The binder covers a largely helical face of the PHD finger protein ALFIN-LIKE from Aegilops tauschii subsp. strangulata, where nonpolar side chains mingle with polar and charged ones, along with the adjoining loops. It is a 63-residue minibinder with two helices.

Target sequence: TRITPPPPPSKPYFRRASYWVLAMADGVLSSAVHPNGHSPEFVFRQYRGRRAGIVKALTEDVEEFYEQCDPDEKALCLFGLPDGTWEVSQLPEEIPVQLPEPVCGINFARDVTPKKVWLSMIAIHSDAWLMSIAFYHAGRVSFDRVGREQLFRLINRLPTVYEAVTGSYERQAQTANGSRKNKSSSQVNMS

Starting binder: EEEEEEEEEEEEEEIEEIIKLYHPQFEKSLKRIVRKMGGDPEMFRYFQRRLSKAFEEVIKELR

Co-folded model of the target and the binder:
Amino acid sequence: TRITPPPPPSKPYFRRASYWVLAMADGVLSSAVHPNGHSPEFVFRQYRGRRAGIVKALTEDVEEFYEQCDPDEKALCLFGLPDGTWEVSQLPEEIPVQLPEPVCGINFARDVTPKKVWLSMIAIHSDAWLMSIAFYHAGRVSFDRVGREQLFRLINRLPTVYEAVTGSYERQAQTANGSRKNKSSSQVNMS
Amino acid sequence: EEEEEEEEEEEEEEIEEIIKLYHPQFEKSLKRIVRKMGGDPEMFRYFQRRLSKAFEEVIKELR
């Protein structure tokens, strides 16, 4: 027999990230009735929040993120949430077929992949997932071509998660400035 | 494998296994985006190129 019932709110009821993703997709449908809920800017705000959460996990919080990705657990995924937080969680068993899934099993590669490569690959897959979720949202609220193009333009003005995490944004800015040779300094030259 | 391989070949084998692990998942993710967007293949192709370039940079850092 069980010794104790589940403790009161010391555990988050939403510890599984796919539950959060599902709940947010349903909230998106509800907000589709609102005129502002149909705008590319509303969808982009959700994207920005999820992107910010993932960037935080892979930069500011990377030690905590690394510890949570235990190779001995079942397959784990990294989720960014619209409020700018992140969560590492298993996928639930029931996921709507239409809902985009992040890459699962990131924890299995943690200890067999150089850390920088591991984080970079997670960033690349997260960029794909973020785009998929944003355009899943756009489809659920029936954006036409103009709305989808606006959303895509808004997203593309930000650095990708990969660019933010690896510092590639600095190199791309120098490349975009390519008509001028730049002697950024060599002291901290990483390479 | 005719001879006992040196540590260098063991390293190349590990790198190839990492590539095999990640590359098919990356391709599947991109294909799902195309399906879900219903869309404009040119915008999607720009995004695909940006991610493919990132993947190639990561593989270069391995080697």
């Amino acid at each position: 027999t069980r010794i104790t019932p589940p403790p009161p709110p010391s555990k988050p009821y939403f510890r599984r990230a796919s539950y959060w993703v599902l709940a947010m997709a349903d909230g998106v449908l509800s907000s589709a009735v609102h005129p502002n809920g149909h705008s590319p800017e509303f969808v982009f705000r959700q994207y920005r929040g999820r992107r910010a959460g993932i960037v935080k996990a892979l930069t500011e919080d990377v030690e905590e993120f690394y510890e949570q990705c235990d190779p001995d657990e079942k397959a784990l995924c990294l989720f960014g949430l619209p409020d700018g937080t992140w969560e590492v969680s298993q996928l639930p068993e029931e996921i709507p077929v239409q809902l985009p899934e992040p890459v699962c099993g990131i924890n299995f590669a943690r200890d067999v992949t150089p850390k920088k490569v591991w984080l970079s690959m997670i960033a690349i897959h997260s960029d794909a997932w973020l785009m998929s979720i944003a355009f899943y949202h756009a489809g659920r609220v029936s954006f036409d071509r103009v709305g989808r193009e606006q959303l895509f333009r808004l997203i593309n003005r930000l650095p990708t998660v990969y660019e933010a995490v690896t510092g590639s944004y600095e190199r791309q800015a120098q490349t975009a400035n390519g008509s001028r040779k730049n002697k950024s300094s060599s002291q901290v030259n990483m390479s | 494998e005719e001879e006992e391989e040196e540590e260098e070949e063991e390293e190349e084998e590990e790198i190839e296994e990492i590539i095999k692990l990640y590359h098919p998942q990356f391709e599947k993710s991109l294909k799902r985006i195309v399906r879900k967007m219903g869309g404009d293949p040119e915008m999607f192709r720009y995004f695909q190129r940006r991610l493919s370039k990132a993947f190639e940079e990561v593989i270069k850092e391995l080697r």

All structures and binding changes described here are computed predictions, not laboratory observations. Each round mutates the binder, starting from the best design so far.

## Round 1

Q: What's the likely effect of Gln25→Lys + Phe47→Thr + Arg50→Phe?

A: Likely a large loss in binding. The binder's Phe47 lies against target Asp127, Ala128, Met131 and Phe152, while its Arg50 forms hydrogen bonds and a salt bridge to target Glu163. Binder Gln25 only grazes the surface. The variant has no reliable bound structure, but losing both an aromatic ring and a charge pair is a plausible cause.

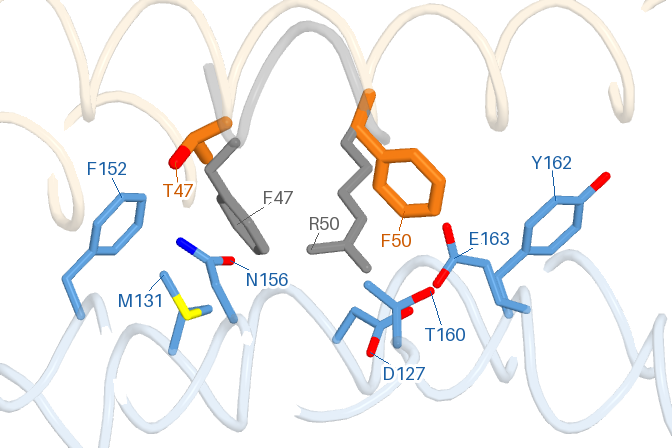
Arg50→Phe and Phe47→Thr near target Met131, Phe152 and Glu163, with old side chains gray, new ones orange and target residues blue. These views use one predicted model apiece and draw its polar contacts as dashes; a bond that most other predictions lack is treated as absent in the text.

## Round 2

Q: Does Ile18→Val + Glu61→Met render the binder less effective at binding the target?

A: Yes, it is predicted to be less effective. Methionine still rests against target Lys116 but cannot keep glutamate's salt bridge to it. That loss may outweigh the new contacts, including binder Val18 with target Thr113. The starting design stays.

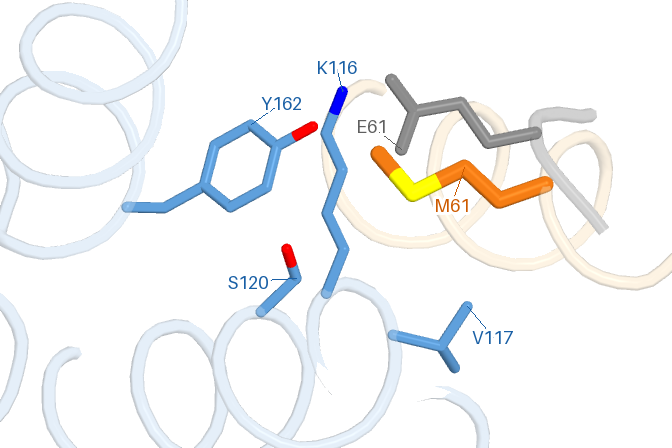
Glu61→Met beside target Lys116 and Val117.

## Round 3

Q: Is the Leu21→Phe + Ile33→Leu + Arg50→Lys variant a stronger or weaker binder than the best design so far?

A: Much stronger, by prediction, and all three mutations carry forward. Binder Phe21 settles against target Ala109, which leucine only brushes, and position 33 shifts from target Ala128 to Met131 and Ser132. Binder Lys50 gives up arginine's hydrogen bonds but keeps the salt bridge to target Glu163. Binder Ser29 also gains a hydrogen bond to target His125. A better seated first helix may explain the gain, though no single mutation can be credited.

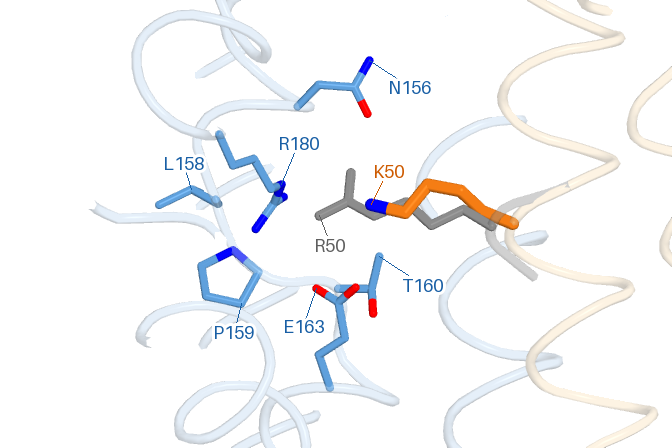
Arg50→Lys near target Asn156, Leu158 and Glu163.

## Round 4

Q: Is the Phe21→Tyr + Met43→Val + Phe47→Trp variant an improvement over the best design so far?

A: No, it's a large predicted step backward. Binder Met43 reaches target Phe135, Arg148, Glu149 and Phe152, whereas the shorter valine reaches only Phe152. The bulky tryptophan leaves target Asp127 and extends toward Ile155, Asn156 and Thr160. Position 21 keeps its contact, so the other two mutations seem likelier causes.

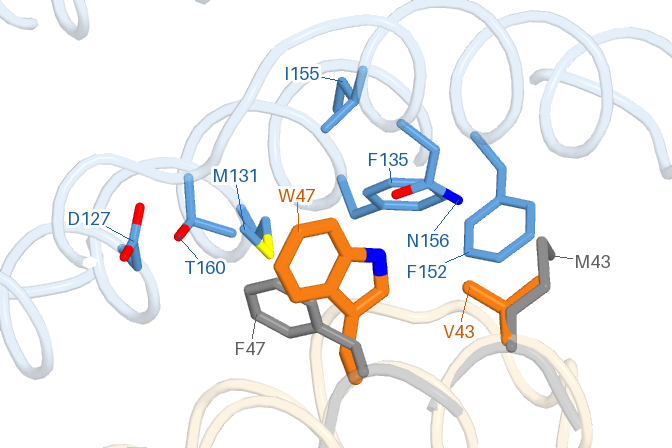
Phe47→Trp and Met43→Val near target Met131, Phe135 and Phe152.

## Round 5

Q: What's the likely effect of Tyr22→Gln + Phe26→Leu + Arg32→Gln?

A: Likely a steep drop in binding. Binder position 32 loses its salt bridge and hydrogen bond to target Glu101. Target His125 gains a hydrogen bond from binder Gln22, but loses the one from Ser29 and its packing with position 26. Removing two aromatic rings may loosen this stretch of helix.

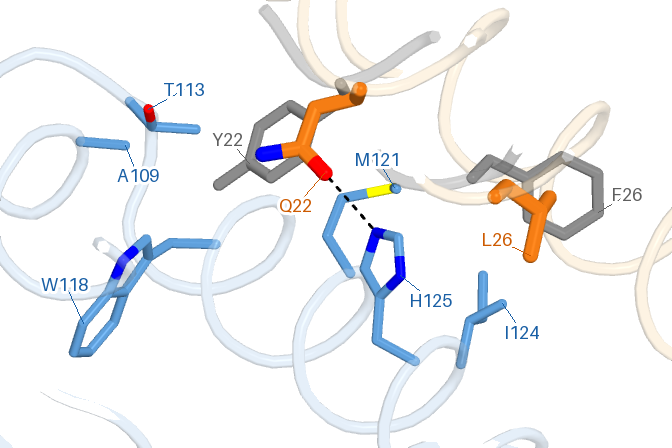
Tyr22→Gln and Phe26→Leu near target Met121, Ile124 and His125.

## Round 6

Q: Does Arg32→Gln + Phe47→Tyr make the binder less effective?

A: No, it is predicted to be more effective, and both mutations are kept. Tyrosine preserves the ring's contacts with target Met131 and Phe152 and adds a hydrogen bond to the backbone of target Asp127. Binder Gln32 gives up the salt bridge to target Glu101, yet here bonds to that residue's backbone and leans on neighboring Pro100. The new hydroxyl may help, but its effect is not isolated.

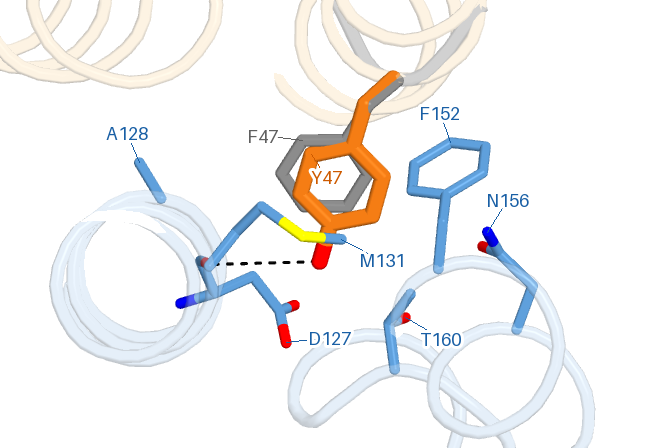
Phe47→Tyr among target Asp127, Met131 and Phe152.

## Round 7

Q: Is the Leu33→Ile + Phe55→Gln variant stronger or weaker than the best design so far?

A: Much weaker, as modelled. Isoleucine keeps leucine's partners and adds target Ala128, and glutamine still meets target Met121, so the contacts alone explain little. A polar amide may be a poor substitute for a ring against methionine.

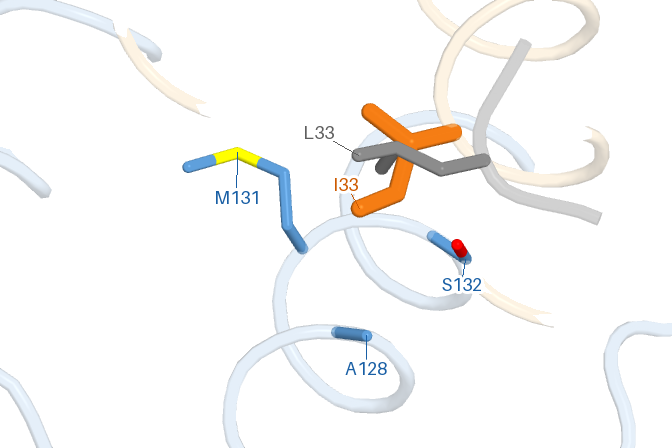
Leu33→Ile beside target Ala128, Met131 and Ser132.

## Round 8

Q: Does Gln25→Lys + Tyr47→Ile + Phe55→Leu improve on the best design so far?

A: No, it's a major step backward in predicted binding. Before mutation, binder Gln25 and Tyr47 hydrogen-bond to the target backbone at Cys104 and Asp127, respectively. The variant cannot be placed reliably, but losing those bonds and two aromatic rings could account for the result.

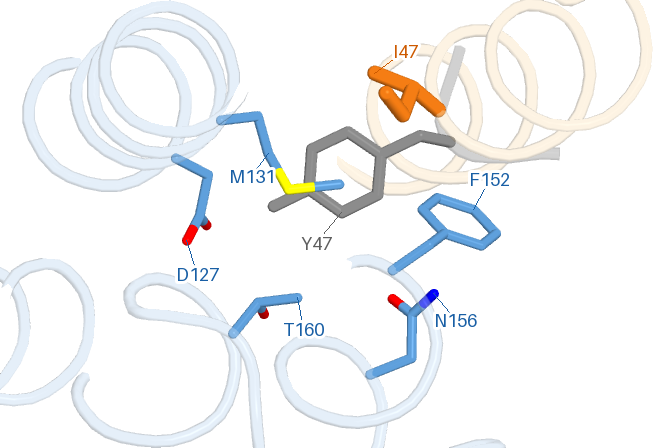
Tyr47→Ile near target Asp127, Met131 and Phe152.

## Round 9

Q: What's the likely effect of Tyr22→Asn + Val58→Ala?

A: Likely no real change, and neither mutation is kept. Asparagine lets go of target Thr113, and alanine of target Val117, Ser120 and Tyr162. Both still touch target Met121, which suggests that the lost contacts are dispensable here.

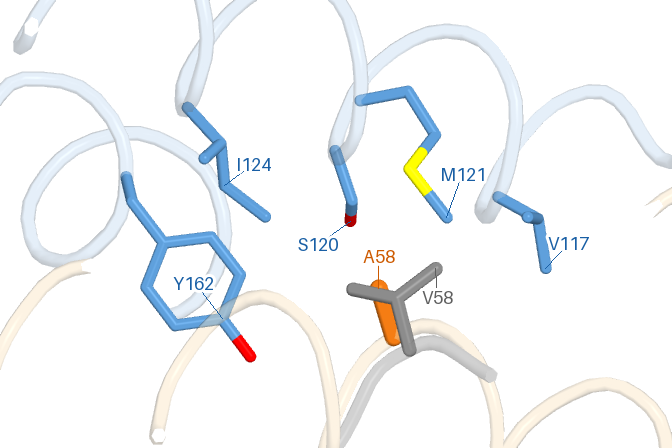
Val58→Ala near target Val117, Met121 and Tyr162.

## Round 10

Q: Does Glu14→Leu + Val58→Ala render the binder less effective?

A: No; it is predicted to be about equally effective, so the design stays as it is. Binder Glu14 has no lasting target contact, and leucine only skims target Val112. Alanine again retains just target Met121, further suggesting that binder position 58 tolerates a smaller side chain.

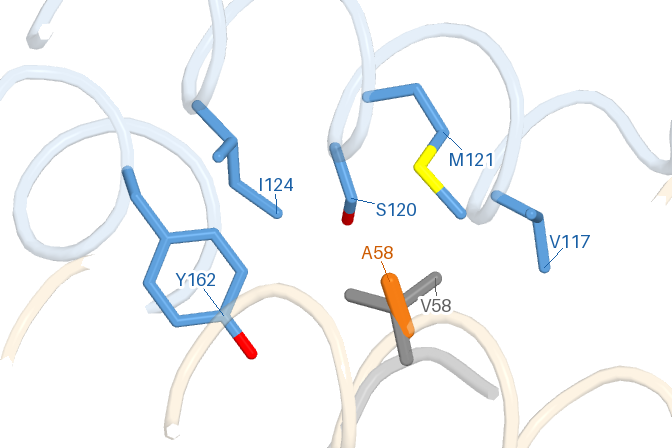
Val58→Ala beside target Ser120, Met121 and Ile124.

## Round 11

Q: Is the Ile18→His + Lys50→Trp variant a stronger or weaker binder?

A: Far weaker, by prediction. Binder Ile18 rests on target Thr113, and binder Lys50 pairs with target Glu163. No dependable complex emerges for the variant, but as in round 1, an uncharged ring at position 50 cannot form that salt bridge, a plausible cost.

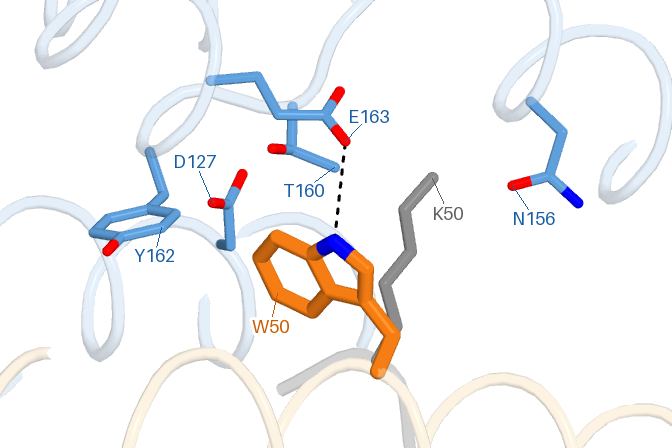
Lys50→Trp near target Thr160 and Glu163.

## Round 12

Q: Is the Ser29→Gly + Gln48→Glu + Phe55→Leu variant an improvement?

A: No, it's a large computed setback. Glycine removes the hydrogen bond to target His125 and may destabilize the helix. Leucine still meets target Met121, perhaps less snugly than the ring. Binder position 48 makes no sustained target contact in either form.

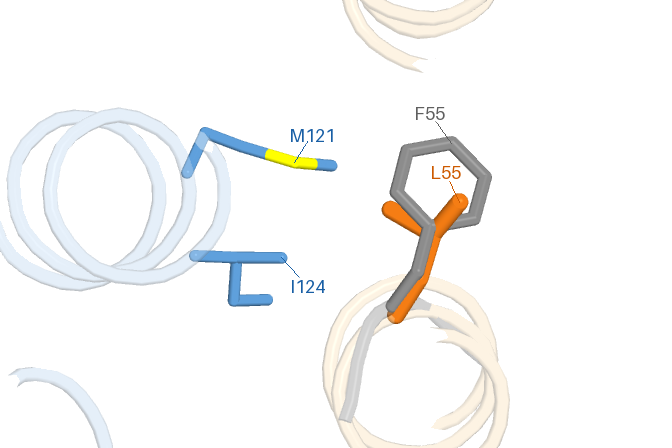
Phe55→Leu beside target Met121 and Ile124.

## Round 13

Q: What's the likely effect of Tyr22→Met + Ala54→Ile?

A: Likely a heavy loss in binding. Binder Tyr22 touches target Thr113 and Met121, and the small binder Ala54 fits against target Ile124 and Tyr162. Isoleucine may be too bulky there, although the variant's placement is too uncertain to show a clash.

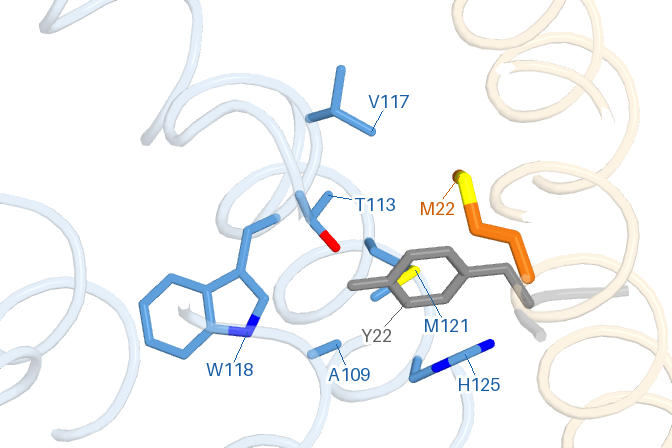
Tyr22→Met near target Thr113, Trp118 and Met121.

## Round 14

Q: Does Gln32→Leu + Phe55→Leu leave the binder less effective?

A: Yes, much less effective, as modelled. Binder Leu32 contacts target Pro100 and Ser132, but its side chain cannot hydrogen-bond to the backbone of target Glu101. Binder Leu55 keeps target Met121 as its partner. The missing bond, the missing ring or both may be responsible.

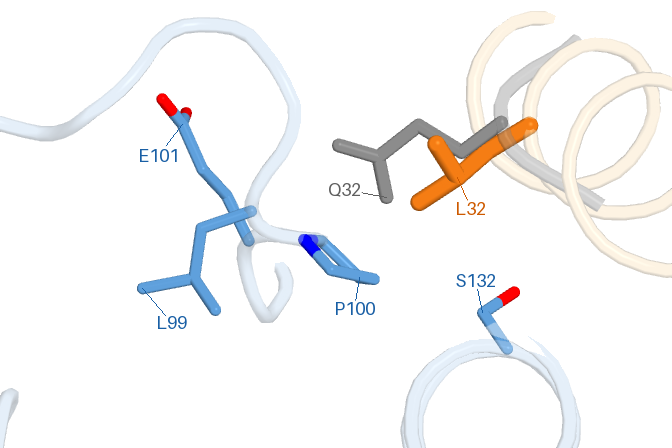
Gln32→Leu near target Pro100, Glu101 and Ser132.

## Round 15

Q: Is the Tyr22→Met + Met43→Glu + Val58→Ala variant stronger or weaker than the best design so far?

A: It is expected to be far weaker, and its bound arrangement is unresolved. Glutamate puts a negative charge where binder Met43 nestles among target Phe135, Phe152 and the acidic Glu149, a probable mismatch. Val58→Ala appears tolerated in earlier rounds, but Tyr22→Met could contribute.

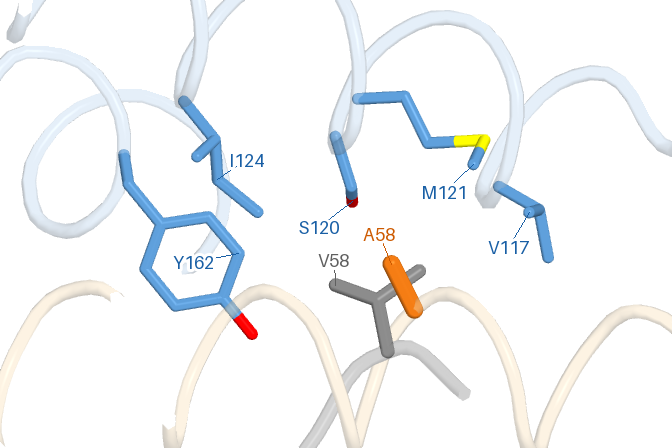
Val58→Ala near target Val117, Ser120 and Met121.

## Round 16

Q: Is the Ile18→Pro + Tyr22→Ser variant an improvement for binding the target?

A: No, it's a long step backward in the prediction. Both original side chains lie against target Thr113, and the variant yields no trustworthy contacts to compare. Proline may disrupt the first helix, while serine offers little packing surface.

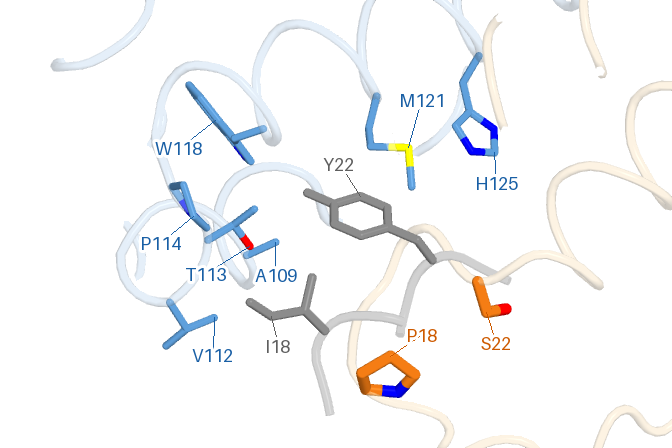
Tyr22→Ser and Ile18→Pro near target Thr113, Pro114 and Met121.

## What this target wants

The best design overall comes from round 6 and carries Leu21→Phe + Arg32→Gln + Ile33→Leu + Phe47→Tyr + Arg50→Lys. It is predicted to bind far better than the start, with a confidently modelled interface.

Final binder: EEEEEEEEEEEEEEIEEIIKFYHPQFEKSLKQLVRKMGGDPEMFRYYQRKLSKAFEEVIKELR

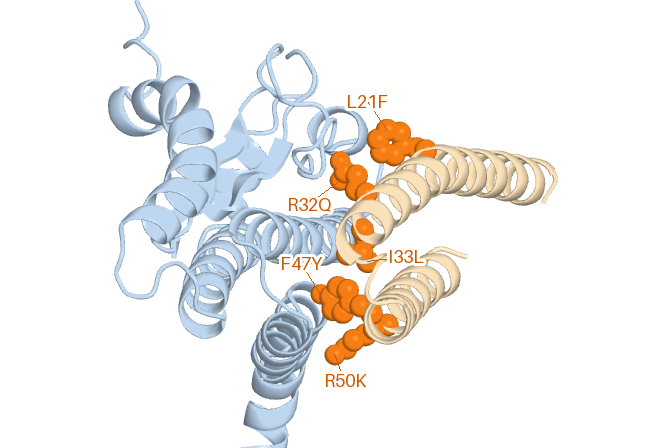
The final complex, with the target pale blue, the binder pale orange and side chains that differ from the start as orange spheres.

Because mutations always come in groups, preferences at single positions are inferences. On the binder's first helix, the predictions favor nonpolar packing: Phe21 on target Ala109, Phe26 on target Ile124 and His125, and Leu33 on target Met131. Among these sit the binder's hydrogen-bonding Gln25, Ser29 and Gln32, which reach target Cys104, His125 and Glu101, respectively.

On the second helix, they favor a long nonpolar Met43 against target Phe135 and Phe152, a Tyr47 that both packs and bonds to the target backbone, and a positive charge at 50 facing target Glu163. They also favor keeping binder Ala54 small and Phe55 aromatic, and possibly an acid at 61 near target Lys116.

Binder position 58 appears to accept alanine, and 22 asparagine. The predictions discourage non-aromatic or oversized side chains at 47, rings at 50, short or acidic residues at 43, and proline or glycine within the binding stretch of the first helix.